# Tuning a minibinder against a PqqD family protein

The surface this binder covers is a patch of beta strands, with their connecting loops and parts of the neighboring helices, on a PqqD family protein from Sphingomonadales. The binder, a 93-residue miniprotein, lays a short strand alongside one of the target's and rests its helices across the sheet.

Target sequence: MKQIANDRKITKSGNHVETLVDDEIVLMHIDSGKFFSLSETSRRMWELLGEHDTLPSLVDAMAAEYEVKRGQCEAELTSVLLDLQERTLVTVS

Starting binder: QEAAEEEKRRNGIEEYTFREALKKVPKRVEFAKALIRLLEEVVKSPRFGENKEFALRIARELKEAIEGIPDPEIKEELSAEIDELIESIESSQ

Backbone model:
């Protein structure tokens, strides 16, 4: 599995608009016209990206909120963040 | 590749096209409202001028899709909101 270095900045791409529908965030990517629905932990992690911009900071917040072990949280968030990067919804710099 | 797509869906992320989004409109009034809100965010976007024709196409197709909503009062309400959006888009730079 690919890793994200602890000192990289993780930011939303800015090429989208979003709104909340029920328990999901619905995103429209302006350049492509593609749509994304984020649910469950992916939705919550997306919401926290506005307050946290590094993997350790996101992991700390998510692990505390969901009362899970930090190592497990880090692995799951890394998978989600890499998915979002592949879909061009976040950038890692 | 099939495994990668399943993994992405298991992460609480669903990607879909505009056509697929329009199919949700008659079945979920709240989703129709969400699409209207997304278009309003497009109008506010710093890149709106680059995407004016895209926004107009989306708005017009959404207006057609809401005709599938069974409740005539909701249809009329949403149609009026979309008309206002189209007028706003057409009158902008």

All structures and binding effects here are computed, and none has been measured. Each variant makes one substitution in the binder and is compared with the incumbent, the best design up to that point.

## 1. R47Y

The R47Y variant is predicted to keep about the same affinity. In a binder loop, R47 forms a salt bridge with target D31 and a hydrogen bond with target N15. Tyrosine gives these up, but lies against target N15 and I30 and hydrogen-bonds to the backbone of target G14. The exchange seems even, and the starting design stays.

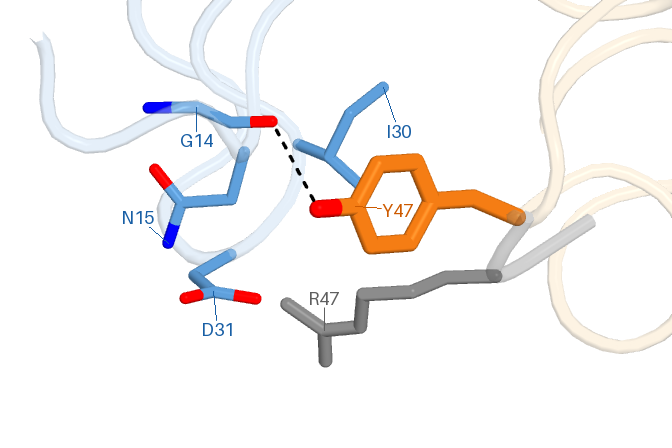
R47Y near target G14, N15, I30 and D31, with the old side chain gray, the new one orange and target residues blue. Throughout, dashed lines are the polar contacts of just the one model drawn; a bond that most other predictions lack is treated as absent in the text.

## 2. E14P

Grafting E14P onto the incumbent greatly loosens its predicted grip. Binder E14 sits in the strand and pairs, backbone to backbone, with target S37. Proline has no amide hydrogen to donate and fits poorly within a sheet, so it may disrupt that pairing. The variant yields no reliable model of the complex and is dropped.

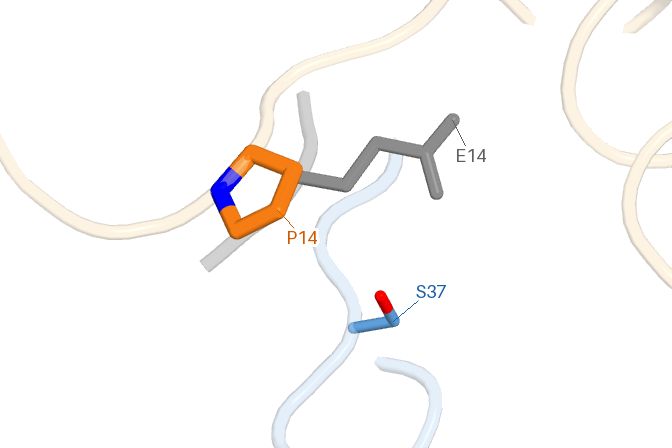
E14P beside target S37.

## 3. E41A

Following E41A, the target is expected to be bound about as well as before. E41, in the binder's third helix, leans on target V17, and alanine still reaches it. The carboxylate apparently contributes little overall. The incumbent stands.

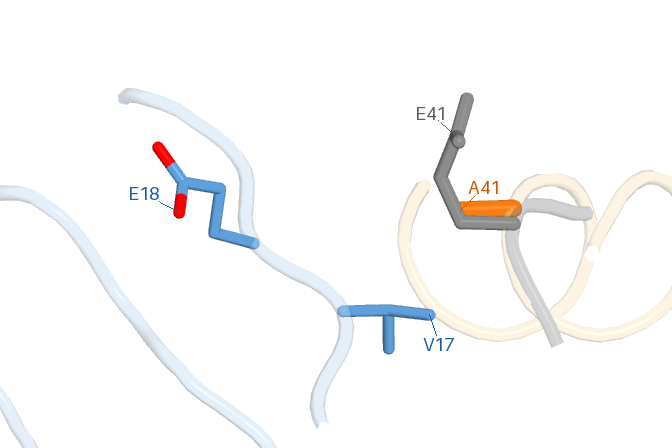
E41A with target V17 and E18.

## 4. F54R

When you put F54R into the binder, predicted affinity rises. F54, in the fourth helix, rests against target M28 and G33. Arginine leaves M28, touches target S32 and G33, and hydrogen-bonds to the backbone of target I30 and D31. Exposed loop carbonyls probably suit a long hydrogen-bond donor better than a phenyl ring.

Elsewhere, binder V42 meets target I30, and binder R10 gains a salt bridge with target D83 while nearing the like charge of target R87. F54R becomes the incumbent.

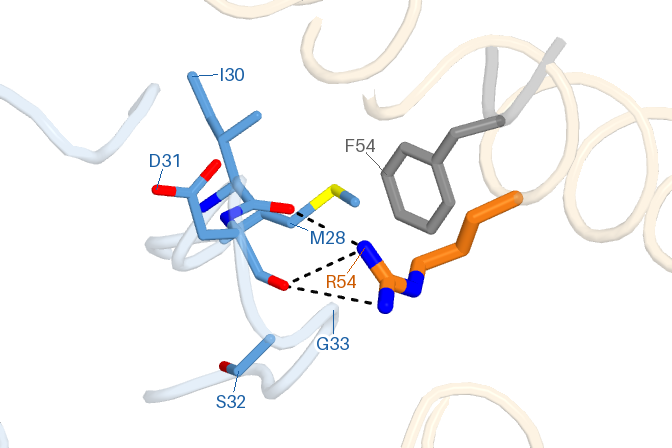
F54R with target M28, I30, D31, S32 and G33.

## 5. E41Q

With E41Q, affinity is predicted to increase. Glutamine keeps the contact with target V17 and adds a hydrogen bond to the backbone of target E18. Its amide can donate to a carbonyl, which neither glutamate nor alanine side chains can do, and that may explain the gain. It comes despite losses elsewhere, including binder R10's salt bridge. The incumbent now carries F54R+E41Q.

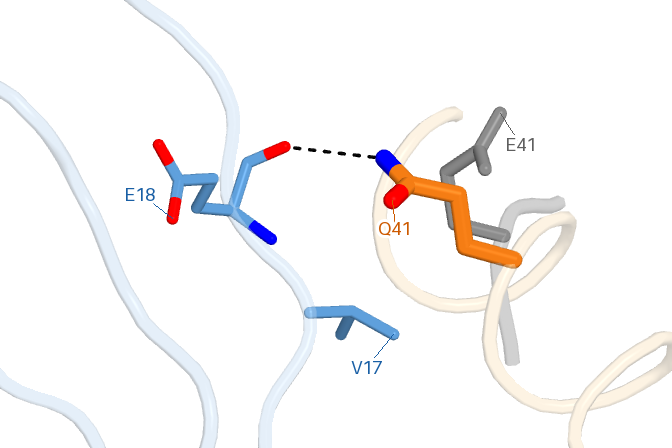
E41Q with target V17 and E18.

## 6. R47Y

For the updated binder carrying R47Y, computed association is about on par with the incumbent. Arginine here touches target N15 and I30 and pairs with target D31. Tyrosine loses the salt bridge but covers target G14, N15 and I30. Again the ring seems to compensate, and R47 stays.

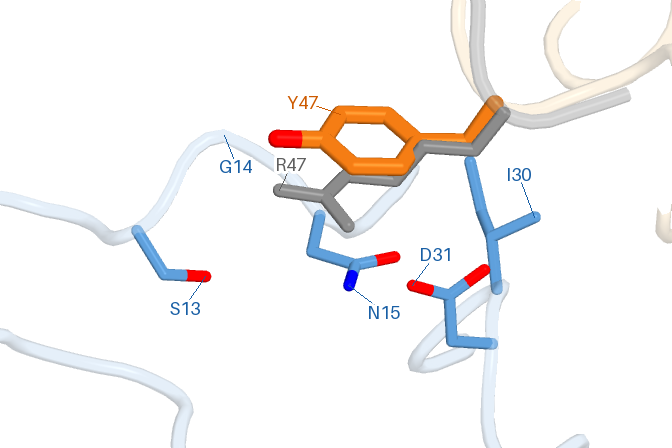
R47Y with target S13, G14, N15, I30 and D31.

## 7. E14L

The E14L variant loses a great deal of predicted affinity. Unlike proline, leucine preserves the backbone hydrogen bond to target S37, so strand pairing cannot be the whole story. Farther away, binder A21 leaves target F35, and binder V42 and N51 lose contacts with the target's I30–D31 loop, while binder N11 gains hydrogen bonds. The local contacts do not explain the loss. E14 stays.

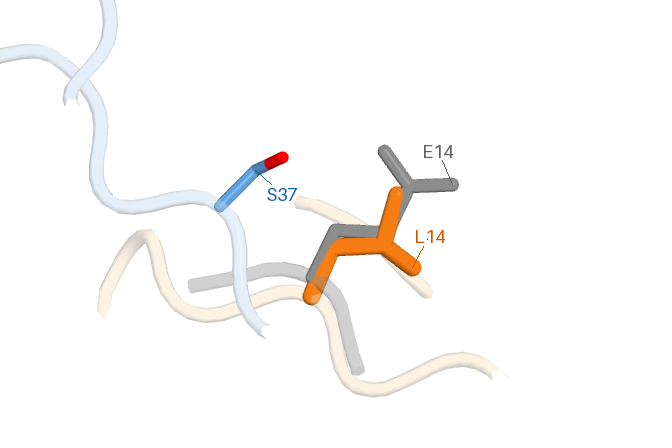
E14L beside target S37.

## 8. Y16H

Grafting Y16H onto the incumbent sharply weakens its modelled hold. Binder Y16, in the strand, pairs with the backbone of target F35, lies across target F35, F36 and S37, and hydrogen-bonds to S37. The smaller, more polar histidine probably cannot fill this role, though no dependable pose emerges to show how it fails. Tyrosine is retained.

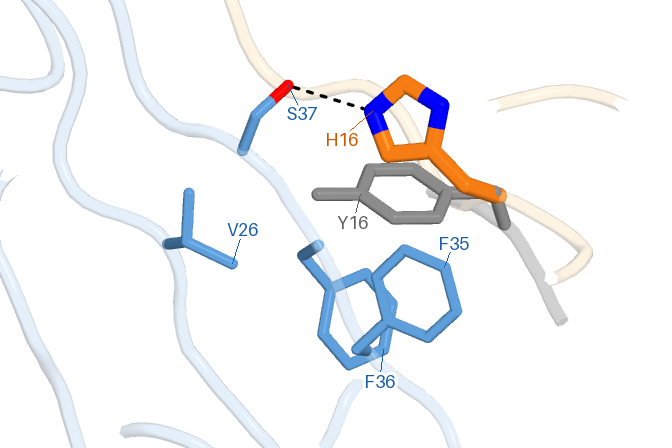
Y16H with target V26, F35, F36 and S37.

## 9. A34M

Following A34M, predicted binding is far worse. A34, in the binder's third helix, only grazes target T19 and V21, whereas methionine presses against both and reaches target V26. Meanwhile binder A21 loses target F35, and binder R47 and N51 lose contacts with the target's I30–D31 loop. The extra bulk may nudge the binder out of its seat, so alanine stays.

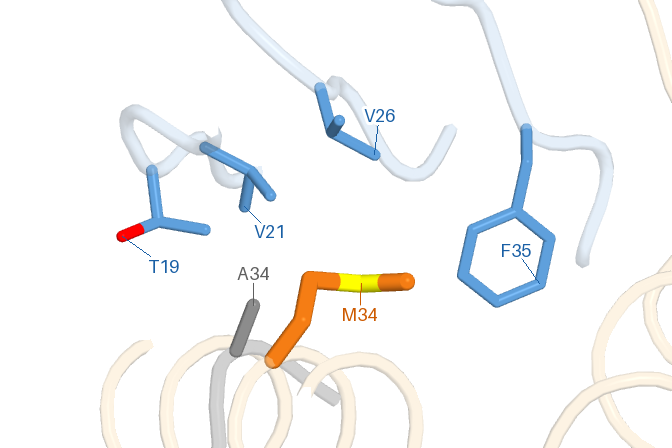
A34M with target T19, V21, V26 and F35.

## 10. N51D

When you put N51D into the binder, predicted affinity falls. From a binder loop, N51 touches target I30 and hydrogen-bonds to target D31. Aspartate makes no lasting contact, plausibly because it swaps a donor for a negative charge facing another. Nearby, binder R54 loses its bond to the backbone of target D31. The variant is discarded.

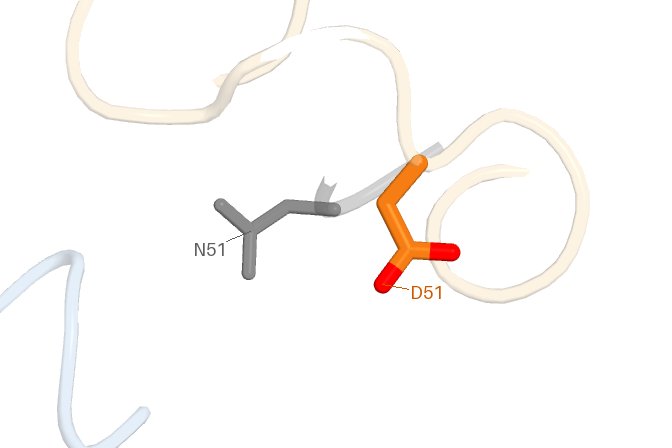
N51D, with the old binder laid onto the new pose and no target residue close enough to draw.

## 11. F18I

With F18I, affinity is expected to decrease steeply. F18, in the binder's second helix, rests against target F35, and isoleucine does too. However, binder A21 loses that same ring, and binder R28 loses its salt bridge with target D22. A branched aliphatic side chain may support this arrangement less well than a flat aromatic one. F18 remains.

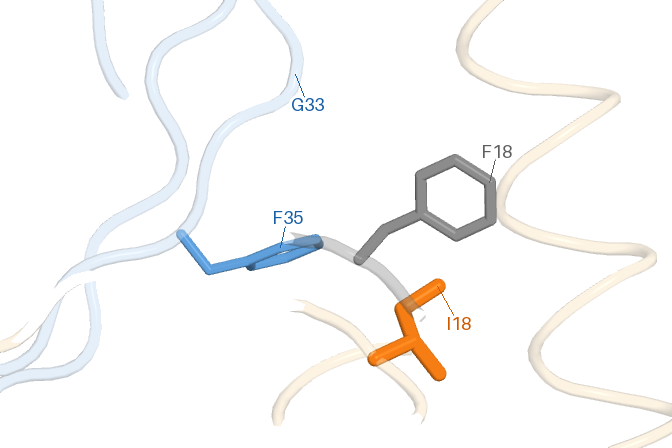
F18I with target G33 and F35.

## 12. G12N

For the binder carrying G12N, predicted association roughly matches the incumbent's. G12, in the loop before the binder's strand, makes a backbone hydrogen bond with target S39. Asparagine keeps it, touches target S39 and E40, and hydrogen-bonds to target T41. The additions bring no clear benefit, so glycine stays.

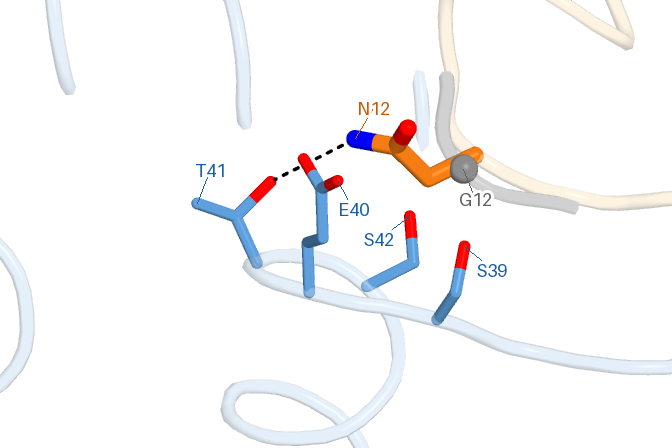
G12N with target S39, E40, T41 and S42.

## 13. F18Y

The F18Y variant essentially keeps its predicted affinity. Tyrosine meets target F35 as phenylalanine does, although binder I58 slips off that residue. Set beside isoleucine, this suggests that the aromatic ring matters and an added hydroxyl is tolerated. The incumbent is unchanged.

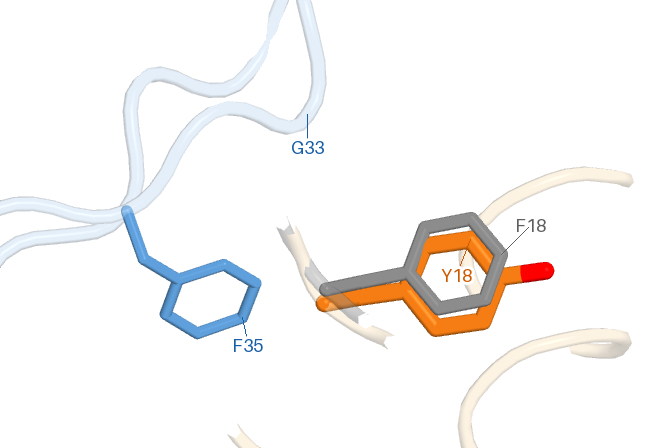
F18Y with target G33 and F35.

## 14. E15L

Grafting E15L onto the incumbent loosens its predicted grip considerably. From the binder's strand, E15 forms salt bridges with target K34 and R87 while lying against target F36. Leucine touches K34 and F36 but cannot pair with a charge, the likely reason for the drop. Binder R54 also loses touch with target S32 and G33. Glutamate stays.

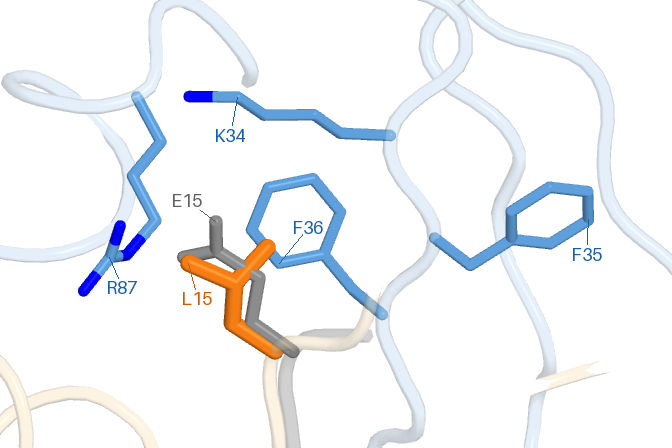
E15L with target K34, F35, F36 and R87.

## 15. R28M

Following R28M, the target is expected to be bound much less well. R28 reaches from a binder loop to form a salt bridge with target D22, while neutral methionine finds no stable partner. Binder F31 also leaves target V26, and binder A21 leaves target F35, suggesting that the charge pair helps hold this side of the interface in place. R28 is kept.

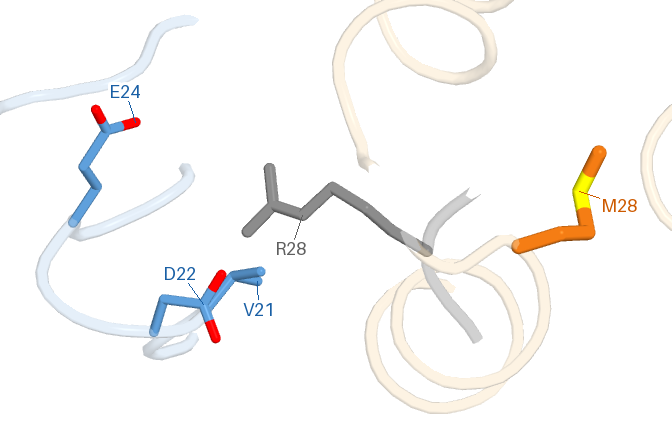
R28M with target V21, D22 and E24.

## 16. G12S

When you put G12S into the binder, predicted affinity falls a long way. Serine keeps the backbone pairing with target S39 and adds hydrogen bonds to target S39 and S42. But binder N11 loses its hold on target S42 and V80, and binder I13 leaves target L84.

Since asparagine is tolerated, size alone is an unlikely cause. The loop may need a backbone shape that glycine and asparagine adopt more readily, or serine may compete with N11 for target S42. G12 stays.

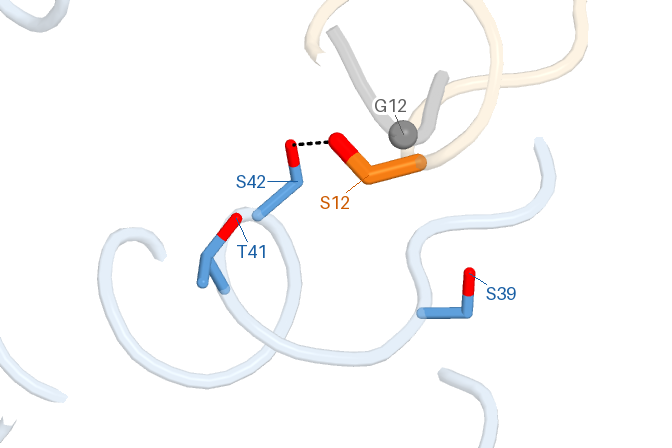
G12S with target S39, T41 and S42.

## 17. L39R

With L39R, affinity is predicted to drop heavily. L39, in the binder's third helix, only brushes target M28, and arginine makes no consistent target contact. Binder L38 loses target F35, Y16 its hydrogen bond to target S37, and R28 its salt bridge. Leucine may matter mainly for the binder's own packing, which a charge could disturb. It is retained.

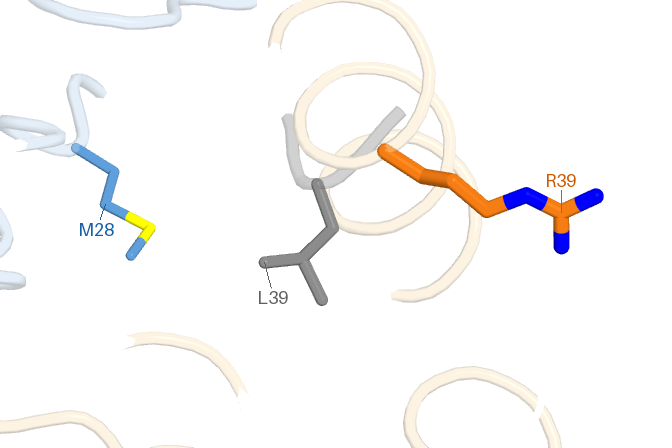
L39R near target M28.

## 18. E30D

For the binder carrying E30D, computed association is about level with the incumbent. E30, in the third helix, lies just within reach of target V21. Aspartate sits more firmly against it but comes close to the like charge of target D22, and binder I58 loses target F35. These changes may offset one another, and E30 stays.

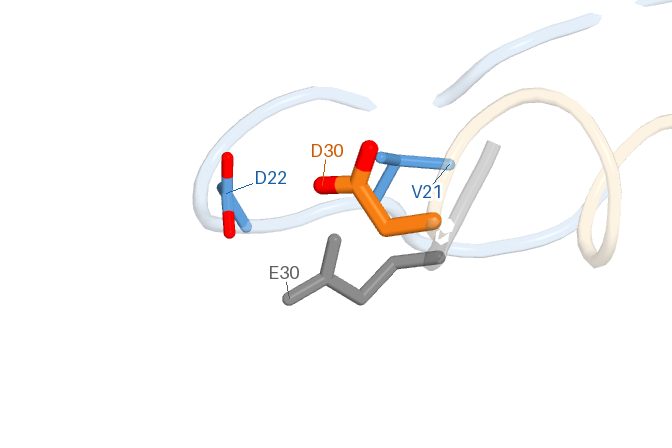
E30D with target V21 and D22.

## The resulting design

The best design is F54R+E41Q. It is predicted to bind far better than the starting binder, with a confidently modelled interface.

Final binder: QEAAEEEKRRNGIEEYTFREALKKVPKRVEFAKALIRLLEQVVKSPRFGENKERALRIARELKEAIEGIPDPEIKEELSAEIDELIESIESSQ

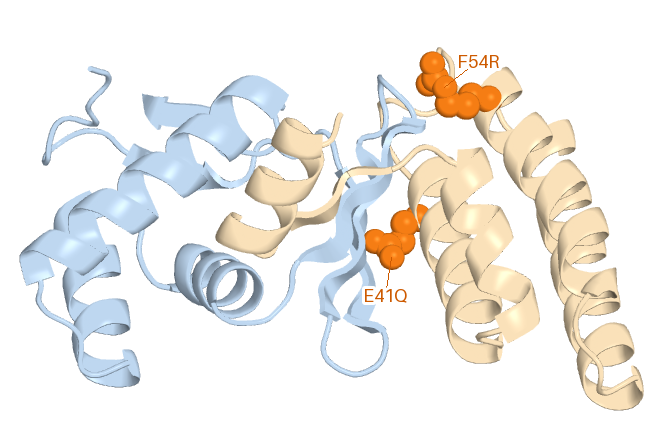
The whole final complex, with the target pale blue, the binder pale orange and the side chains that differ from the start as orange spheres.

## What this target wants

The predictions favor a binder strand paired with the target's F35–S39 stretch. Along it, they prefer tyrosine at binder position 16, glutamate at 15 to meet target K34 and R87, and glutamate at 14, for reasons the contacts leave open. Glycine or asparagine suits the preceding loop at 12.

Target F35 is the hydrophobic center, surrounded in the model by binder Y16, F18, A21, L35, L38 and I58. Here the predictions favor an aromatic ring at binder position 18. Nearby, they favor a small residue at 34 and leucine at 39.

Around the rim, the modelled gains come from side chains that donate hydrogen bonds to the target's backbone: binder R54 to target I30 and D31, and binder Q41 to target E18. Binder N51 and R28 are worth keeping for target D31 and D22, while binder position 47 accepts arginine or tyrosine, and 30 either acid.

On the binder, the predictions argue against proline or leucine at 14, histidine at 16, isoleucine at 18, serine at 12, bulk at 34, arginine at 39, aspartate at 51, and hydrophobic replacements for the charges at 15 and 28. Extra local contacts are no guarantee of better predicted binding, especially when they cost contacts elsewhere.